# Nanobody variants against a Bacteroides transferase

Target, a transferase from Bacteroides: MGIPIIGDNCDIHPSAVIHLCHDAYVGNNTTVGNALFEGVTEVGPYSKLDNHVHFAHNCKCGENCFITACSLLMGSTTLDNNVWLAPNAVTLNGVHVHDDGFVGAISFANKEVFEGEVVAGIPARVLRKIT

Starting nanobody (VHH), numbered sequentially along the chain: QVQLQESGGGLVQPGGSLRLSCAASGLTASRYYMSWYRQAPGKERELVATTYNPYGGRQYADSVKGRFTISRDNAKNTVSLQMNSLKPEDTAVYYCNLLTLEYYGYEDYWGQGTQVTVSS

Predicted starting complex, target first:
């Protein structure tokens, strides 16, 4: 298991309530917000936050997520495993993106994204899904 | 340049079977959906079946569950639709679709379509 790799100029709160799991990557100028109230902010194993990501308070992602440049995850967003957020994707606070979910570039996910769904648009709508 | 080539359509009697095939050339994405859609005259195009690479999840329209099976051959980038117990209501042009997931978003590709006619 590898130590997380953190890029330059990141704003990562030093509190014990932020968990960067093994082999996580955090790109340059990315913010990982400290959890508010109760809970943790967590970046799961092998997940990659690209540059200029805002991973807000109490957000969590599972394994092998790819959160690409300039994505904004509003507070308490939950991503499961193998989730892909394309550049400038936005998730509304509290949104749950299930395994293998994909949020398109410059898209606003304001509702739950179910397993294997591809959503896009402002607000996002489902383009594809799998059971 | 991605191109899709469909084959296997035709005329068949009710209760019969057909197998559609779609081969993708020029495909370089590692995550993508290959799907079959259909469009009957005067109706909107509808999803029939889809499969996801790499994890193999599958989805079917309610009207075809139990009768149609989507399958793929990853070595040849080919998807097939086995259509059993065909009904006149299945008559439509069937289109192959490829949706690739890229770093910068997604790309959507369509075949030219193949006619399936179910008639006595």
């Amino acid at each position: 298991m590898g130590i997380p790799i953190i890029g330059d100029n990141c704003d990562i709160h030093p509190s014990a309530v932020i968990h960067l799991c093994h082999d996580a990557y955090v790109g340059n100028n990315t913010t990982v917000g400290n959890a508010l109230f109760e809970g943790v902010t967590e970046v799961g194993p092998y997940s990659k936050l690209d540059n200029h990501v805002h991973f807000a308070h109490n957000c969590k992602c599972g394994e092998n997520c790819f959160i690409t440049a300039c994505s904004l995850l509003m507070g308490s967003t939950t991503l499961d495993n193998n989730v892909w957020l394309a550049p400038n994707a936005v998730t509304l606070n509290g949104v749950h993106v299930h395994d293998d979910g994909f949020v398109g570039a410059i898209s606003f996910a304001n509702k739950e994204v179910f397993e294997g769904e591809v959503v896009a648009g402002i607000p996002a709508r489902v383009l594809r899904k799998i059971t | 340049q991605v191109q899709l080539q469909e084959s296997g359509g035709g005329l068949v009697q009710p209760g019969g079977s057909l197998r559609l095939s779609c081969a993708a050339s020029g495909l370089t994405a590692s995550r993508y959906y290959m799907s079959w859609y259909r469009q009957a005259p005067g109706k909107e195009r509808e999803l029939v079946a889809t499969t996801y690479n790499p994890y193999g999840g599958r989805q079917y329209a309610d009207s075809v569950k139990g009768r149609f099976t989507i399958s793929r051959d990853n070595a040849k980038n080919t998807v097939s639709l086995q259509m059993n117990s065909l009904k006149p209501e299945d008559t439509a042009v069937y289109y192959c679709n490829l949706l690739t997931l890229e770093y910068y978003g997604y790309e959507d590709y369509w075949g030219q379509g193949t006619q399936v006619t179910v008639s006595s």

All structures and binding outcomes here are computed, and none has been measured in an experiment.

## Y33L/E102D

Binder Tyr33, in CDR1, hydrogen-bonds to the backbone of target Gly116 and rests against Val118, Arg128 and Ile130. Binder Glu102, in CDR3, only grazes target Trp84 and Phe102. With Y33L/E102D in place, predicted engagement is worse than for the reference (the best design so far, here the starting one). The variant has no reliable pose and is dropped. Leucine lacks tyrosine's hydroxyl and reach, a plausible cost, although the shorter acid may also contribute.

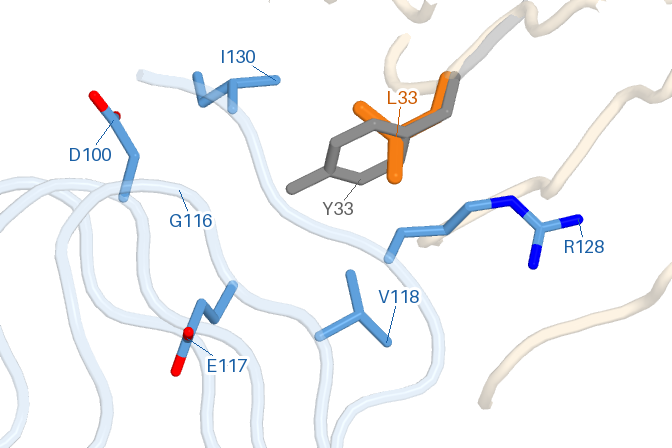
Y33L overlaid on the reference pose near target Gly116, Val118, Arg128 and Ile130, with the old side chain gray, the new one orange and target residues blue. Only one of the repeated predictions is pictured each time, with dashes for its possible hydrogen bonds; a bond that most other predictions lack is treated as absent in the text.

## Q59Y

Binder Gln59, in CDR2, lies against target Ile130. Predicted binding after Q59Y is far better, and this variant becomes the reference. Tyr59 covers target Lys129, Ile130 and Thr131, while binder Tyr52 gains a hydrogen bond to target Asp100. The broad ring probably suits this C-terminal stretch because it can bury more nonpolar surface than glutamine.

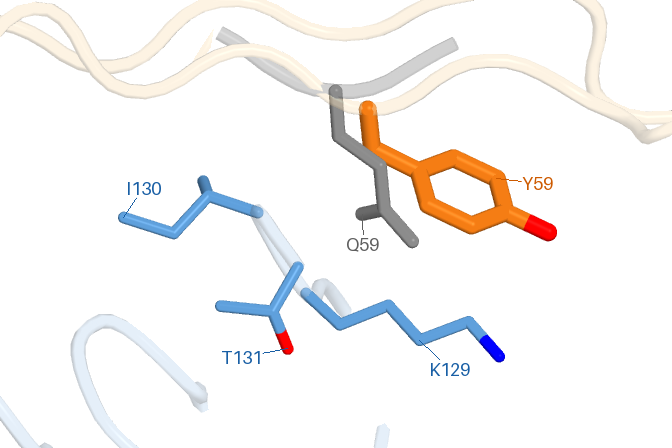
Q59Y beside target Lys129, Ile130 and Thr131.

## R31L/Y103R

Binder Arg31, in CDR1, hydrogen-bonds to the backbone of target Asn82 and leans on Trp84. Binder Tyr103, in CDR3, hydrogen-bonds to target Asp50 and contacts Phe66, Thr68 and Pro87. R31L/Y103R is predicted to weaken binding greatly and is discarded. No dependable pose emerges. Leucine has no side-chain hydrogen-bond donor, and arginine may fit poorly on a largely nonpolar patch, so either mutation could be responsible.

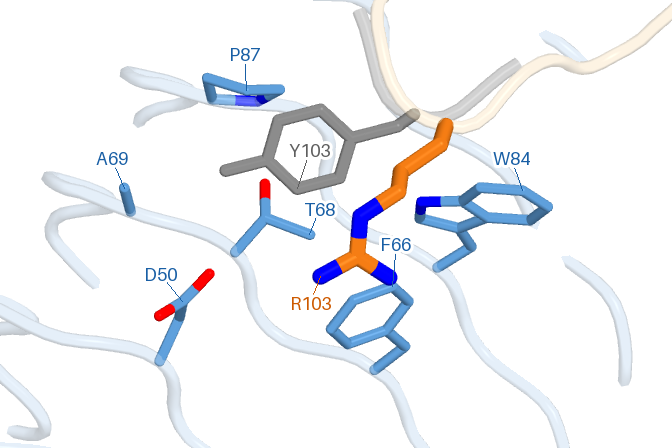
Y103R overlaid on the reference pose near target Asp50, Phe66, Thr68 and Pro87.

## Y59F/N97W

Binder Tyr59 spans target Lys129 through Thr131, and binder Asn97, in CDR3, hydrogen-bonds to target Arg128. The predicted effect of Y59F/N97W is a large loss of engagement, so the reference stands. The variant cannot be placed with confidence. Phenylalanine keeps the ring, whereas tryptophan puts a bulky group where a small amide meets the arginine. N97W is thus the likelier cause, though it is not tested alone.

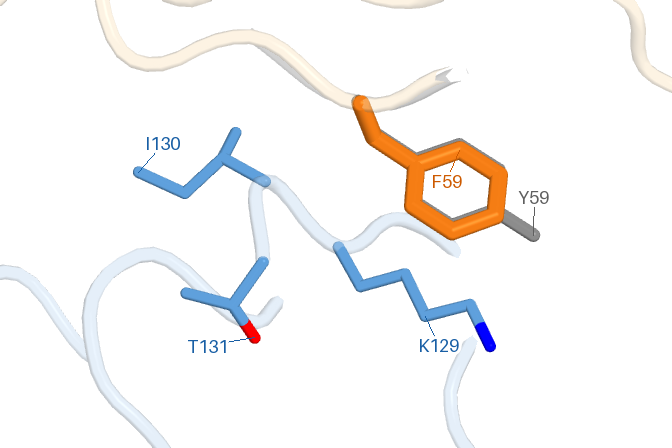
Y59F overlaid on the reference pose beside target Lys129, Ile130 and Thr131.

## L101G

Binder Leu101, in CDR3, nestles against target Trp84 and Phe102. After L101G, the binder is expected to hold on far more loosely, and leucine stays. The modelled pose becomes uncertain. Glycine presumably leaves the aromatic patch uncovered and makes the loop more flexible.

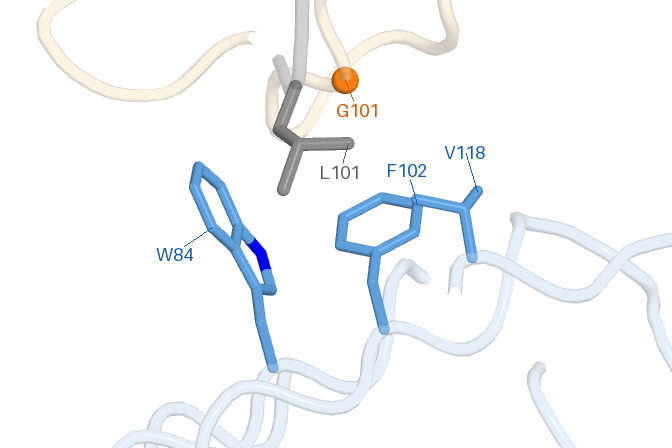
L101G overlaid on the reference pose near target Trp84, Phe102 and Val118.

## Y59Q/E102G

This variant returns binder Tyr59, which covers target Lys129 through Thr131, to glutamine. It also removes the side chain of binder Glu102, at the fringe of target Trp84 and Phe102. With Y59Q/E102G in place, computed engagement is far worse, and neither mutation is kept. No convincing pose is found. Undoing the gain from Q59Y could explain much of this, and glycine may also loosen CDR3.

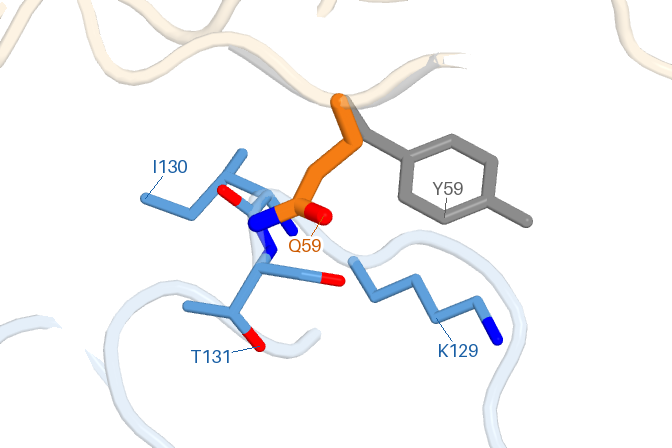
Y59Q overlaid on the reference pose beside target Lys129, Ile130 and Thr131.

## P54R/L99F

Binder Pro54, in CDR2, makes no lasting target contact, while binder Leu99, in CDR3, touches target Arg128. Predicted binding after P54R/L99F is better, making this the new reference. Arg54 forms a salt bridge with target Asp100, and Phe99 reaches target Val118 and Leu127 as well as Arg128. Binder Tyr106 also settles against target Ala120. Charge pairing and fuller hydrophobic packing could both help, and their shares are unknown.

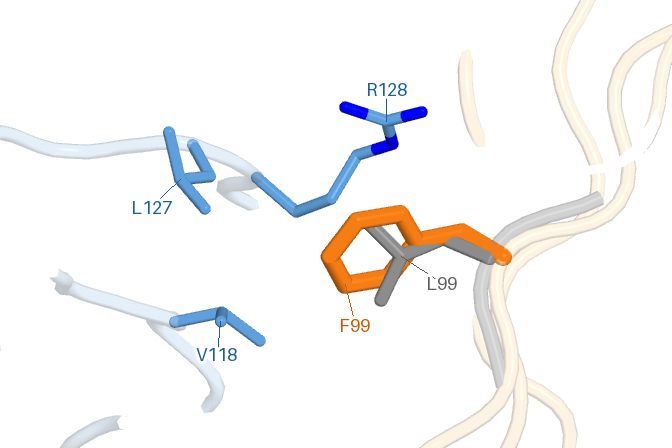
L99F among target Val118, Leu127 and Arg128.

## R54G/Y55W

Binder Arg54 pairs with target Asp100. Its CDR2 neighbor Tyr55 hydrogen-bonds to target Glu115 and lies against that residue, Asp100 and Ile130. R54G/Y55W is predicted to weaken binding sharply and is set aside. Gly54 has no persistent contact, and Trp55 still touches target Glu115 and Ile130 but loses the hydrogen bond. Binder Arg31 shifts from target Asn82 toward Asp100. Giving up polar partners for these acidic residues probably accounts for the drop.

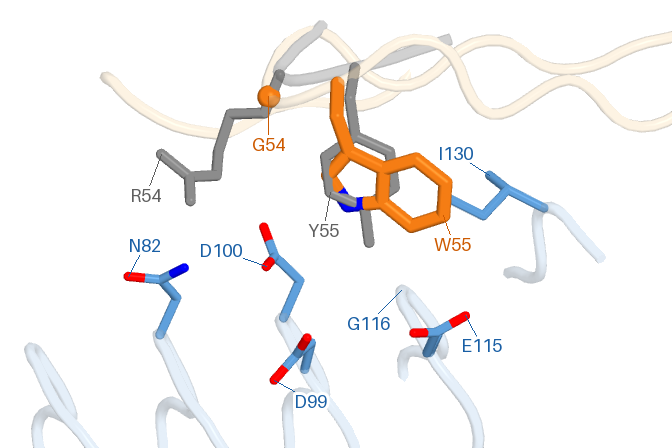
R54G/Y55W near target Asn82, Asp99, Asp100, Glu115 and Ile130.

## Y52A

Binder Tyr52, in CDR2, hydrogen-bonds to target Asp100 and fits against both Asp100 and Ile130. Y52A greatly reduces predicted engagement, so tyrosine is retained. Ala52 only brushes target Ile130, and binder Arg31 again trades packing at target Asn82 for a hydrogen bond to the Asp100 backbone. Tyrosine seems to serve an acidic and a hydrophobic neighbor at once, which a methyl group cannot do.

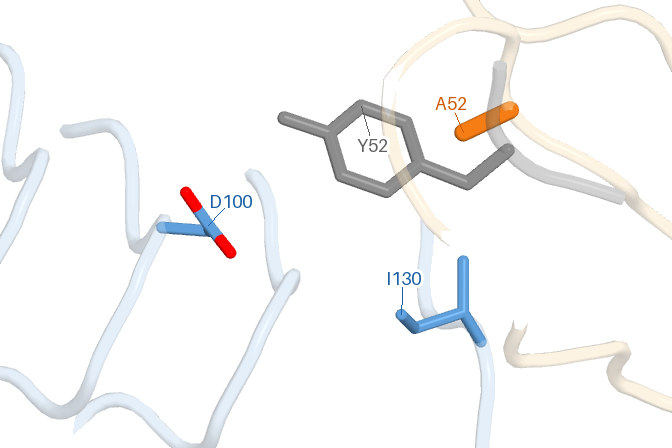
Y52A beside target Asp100 and Ile130.

## Y33L/F99L

Binder Tyr33 bonds to the backbone of target Gly116 and contacts Val118, Arg128 and Ile130. Binder Phe99 covers target Val118, Leu127 and Arg128. After Y33L/F99L, the binder is predicted to hold on more loosely, and the reference is unchanged. Leu33 keeps only target Arg128, and Leu99 no longer reaches target Leu127. New contacts from binder Tyr37 to target Arg128 and binder Tyr106 to target Phe102 apparently do not make up for the lost rings.

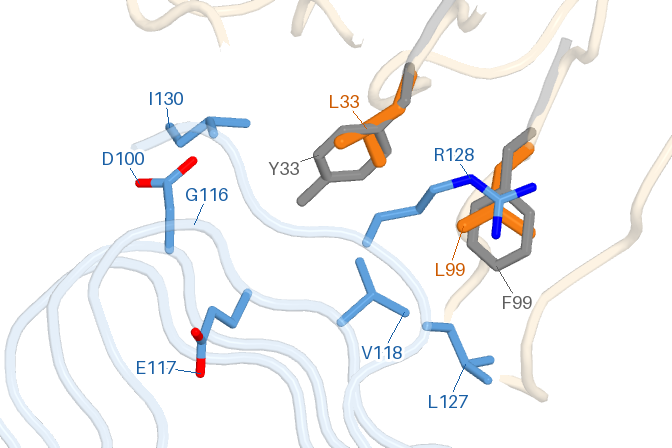
Y33L/F99L near target Gly116, Val118, Leu127, Arg128 and Ile130.

## R54Y/F99L

Binder Arg54 makes the salt bridge to target Asp100, and binder Phe99 sits over target Val118, Leu127 and Arg128. With R54Y/F99L in place, modelled engagement is worse, and the variant is dropped. Tyr54 rests on target Asn82, while Leu99 touches only target Arg128. Binder Tyr52 loses its hydrogen bond to target Asp100, binder Arg31 loses its packing against target Asn82, and binder Tyr106 moves from target Ala120 to Phe102. The lost charge pair and the smaller hydrophobic side chain are both plausible causes.

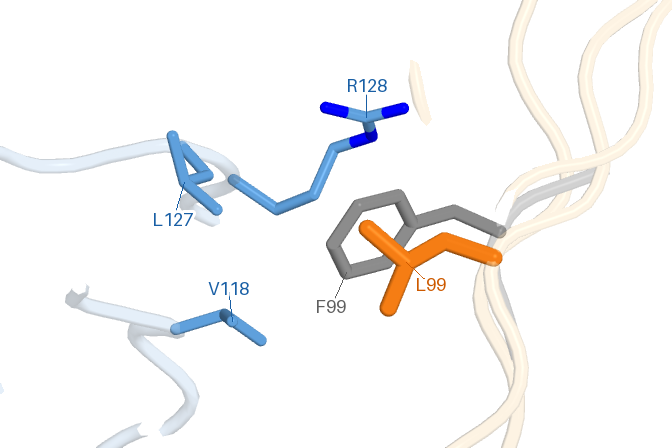
F99L among target Val118, Leu127 and Arg128.

## Y33L

Here the only mutation is at binder Tyr33, which links the target's Gly116 backbone with Val118, Arg128 and Ile130. Predicted binding after Y33L is far worse, and tyrosine stays. The variant has no trustworthy pose. This isolates a cost at position 33, probably from losing both the hydroxyl and the ring. The contacts do not explain why the same mutation is less damaging alongside F99L.

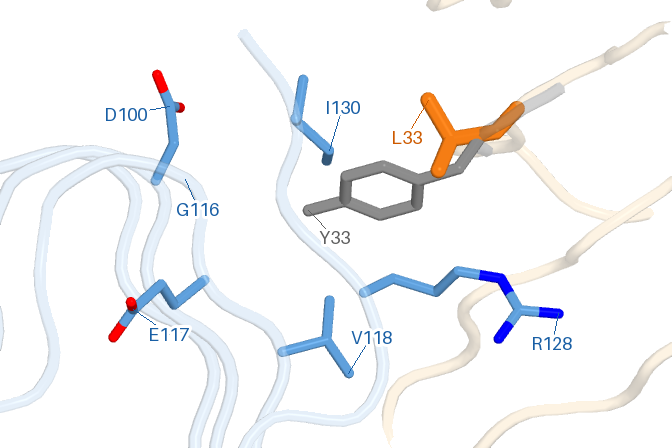
Y33L near target Gly116, Val118, Arg128 and Ile130.

## Y55K/Y104F

Binder Tyr55 hydrogen-bonds to target Glu115 and also touches Asp100 and Ile130. Binder Tyr104, in CDR3, skims target Pro87 and Ala105. Y55K/Y104F is predicted to strengthen binding and becomes the reference. Lys55 forms salt bridges with target Asp99 and Glu115 while still lying along Asp100 and Ile130, and Phe104 settles onto target Pro87. A flexible positive side chain appears well matched to this acidic cluster, though the gain cannot be assigned to lysine alone.

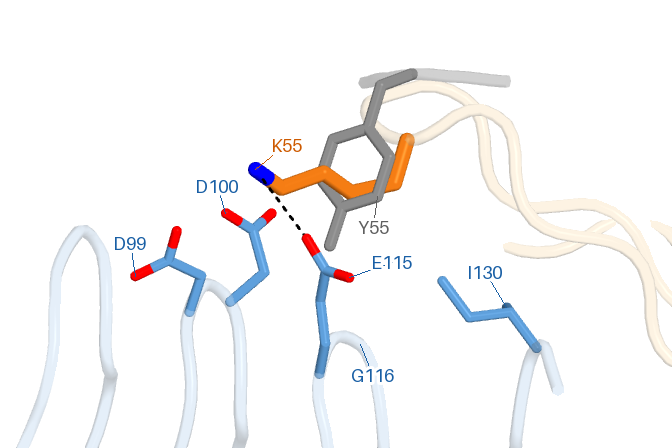
Y55K among target Asp99, Asp100, Glu115 and Ile130.

## F104H

Binder Phe104 rests on target Pro87. F104H leaves predicted engagement about the same, and the reference keeps phenylalanine. His104 makes the same contact, which suggests that a flat ring against the proline is enough, even a smaller and more polar one.

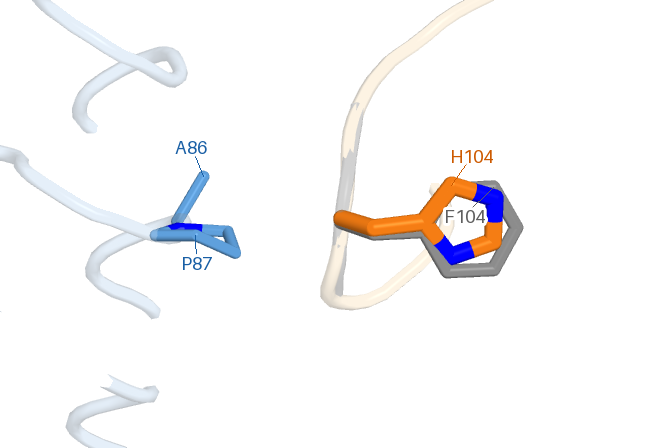
F104H beside target Ala86 and Pro87.

## L101K/Y103F

In the current reference, binder Leu101 contacts target Phe102 and Val118, and binder Tyr103 contacts target Phe66 and Thr68. After L101K/Y103F, the binder is expected to hold on far more loosely, so both mutations are discarded. The pose is unresolved. Lysine brings a charge to a hydrophobic site, which seems more disruptive than removing a hydroxyl at position 103, but the effects are not separated.

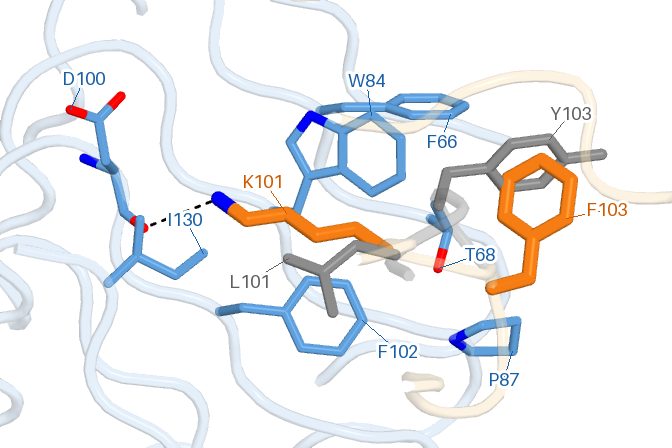
L101K/Y103F near target Phe66, Thr68, Trp84, Pro87 and Phe102.

## G105P

Binder Gly105, in CDR3, makes only glancing contact with target Ala86 and Phe102. With G105P in place, predicted engagement is worse, and glycine is kept. Pro105 finds no stable partner, and binder Phe99 loses contact with target Leu127. Proline's restricted backbone may reshape the loop enough to disturb packing several residues away.

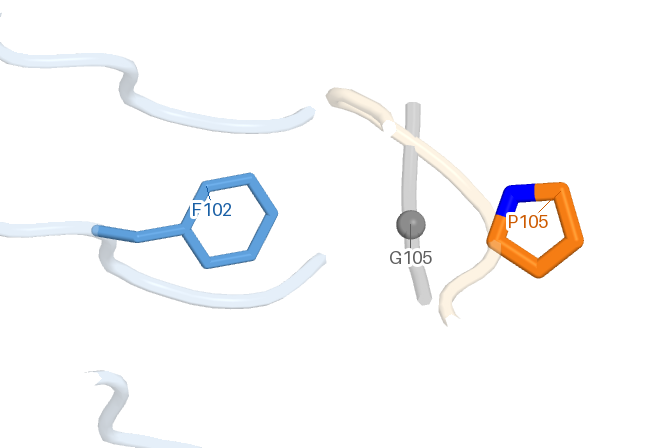
G105P near target Phe102.

## R31L/Y33I

Binder Arg31 bonds to the backbone of target Asn82 and leans on Asn82 and Trp84. Binder Tyr33 bonds to the backbone of target Gly116 and touches Val118, Arg128 and Ile130. Computed binding after R31L/Y33I is far worse, and the reference stands. No pose can be assigned with confidence. Neither aliphatic side chain can hydrogen-bond to the target backbone, a likely cost that fits the earlier CDR1 variants.

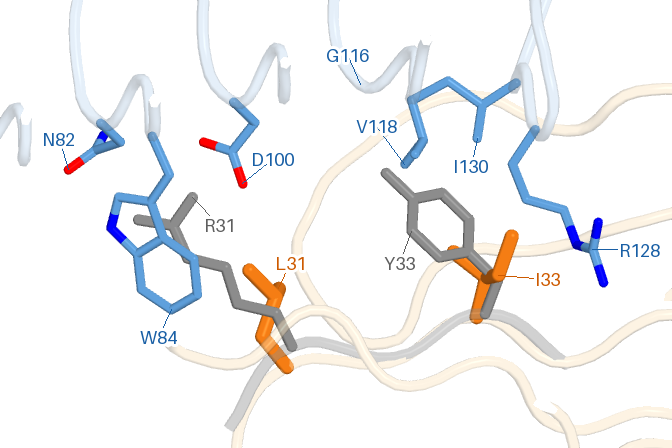
R31L/Y33I overlaid on the reference pose near target Asn82, Trp84, Gly116, Val118, Arg128 and Ile130.

## T50H

Binder Thr50, in CDR2, is only just in contact with target Lys129. T50H is predicted to weaken binding and is not kept. His50 hydrogen-bonds to the backbone of target Lys129, and binder Arg54 packs closer to target Asp100. However, binder Tyr37 loses its hydrogen bond to target Arg128, while binder Arg58 loses its backbone hydrogen bond, and Lys55 its packing, with target Ile130. The larger side chain seems to win its bond by displacing the target's C-terminal stretch.

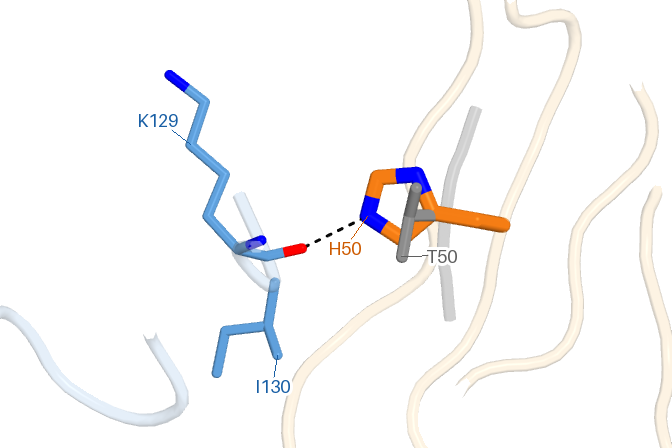
T50H beside target Lys129 and Ile130.

## The final design and what the target favors

The best design overall carries P54R/Y55K/Q59Y/L99F/Y104F. Its modelled interface is confident, and its predicted binding is far better than that of the starting nanobody.

Final sequence: QVQLQESGGGLVQPGGSLRLSCAASGLTASRYYMSWYRQAPGKERELVATTYNRKGGRYYADSVKGRFTISRDNAKNTVSLQMNSLKPEDTAVYYCNLFTLEYFGYEDYWGQGTQVTVSS

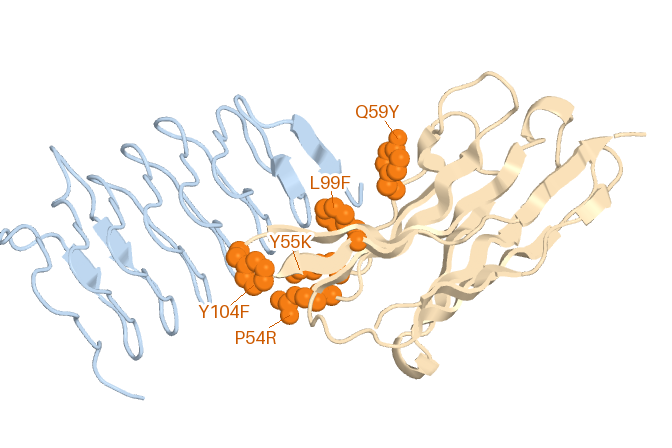
The final complex, with the target pale blue, the binder pale orange and side chains that differ from the start shown as orange spheres.

The predictions favor aromatic side chains over the target's Val118 and its Leu127 to Ile130 stretch. Single mutations support tyrosine at binder positions 33, 52 and 59, while support for Phe99 comes only from paired mutations. Target Arg128 is held by polar partners: binder Asn97, Asp108 and framework Tyr37.

The target's acidic Asp99, Asp100 and Glu115 appear to favor positive side chains at binder positions 54 and 55, though neither is tested alone. Binder Leu101 supplies hydrophobic cover for target Phe102, and either phenylalanine or histidine at binder position 104 suits target Pro87. Binder Arg31 and Tyr103 are best left in place, on the weaker evidence of paired mutations.

The predictions disfavor aliphatic replacements in CDR1, stripping the side chain from binder position 52 or 101, proline at 105, and added bulk at 50 and probably 97. A new hydrogen bond is unlikely to help if it displaces contacts already in place.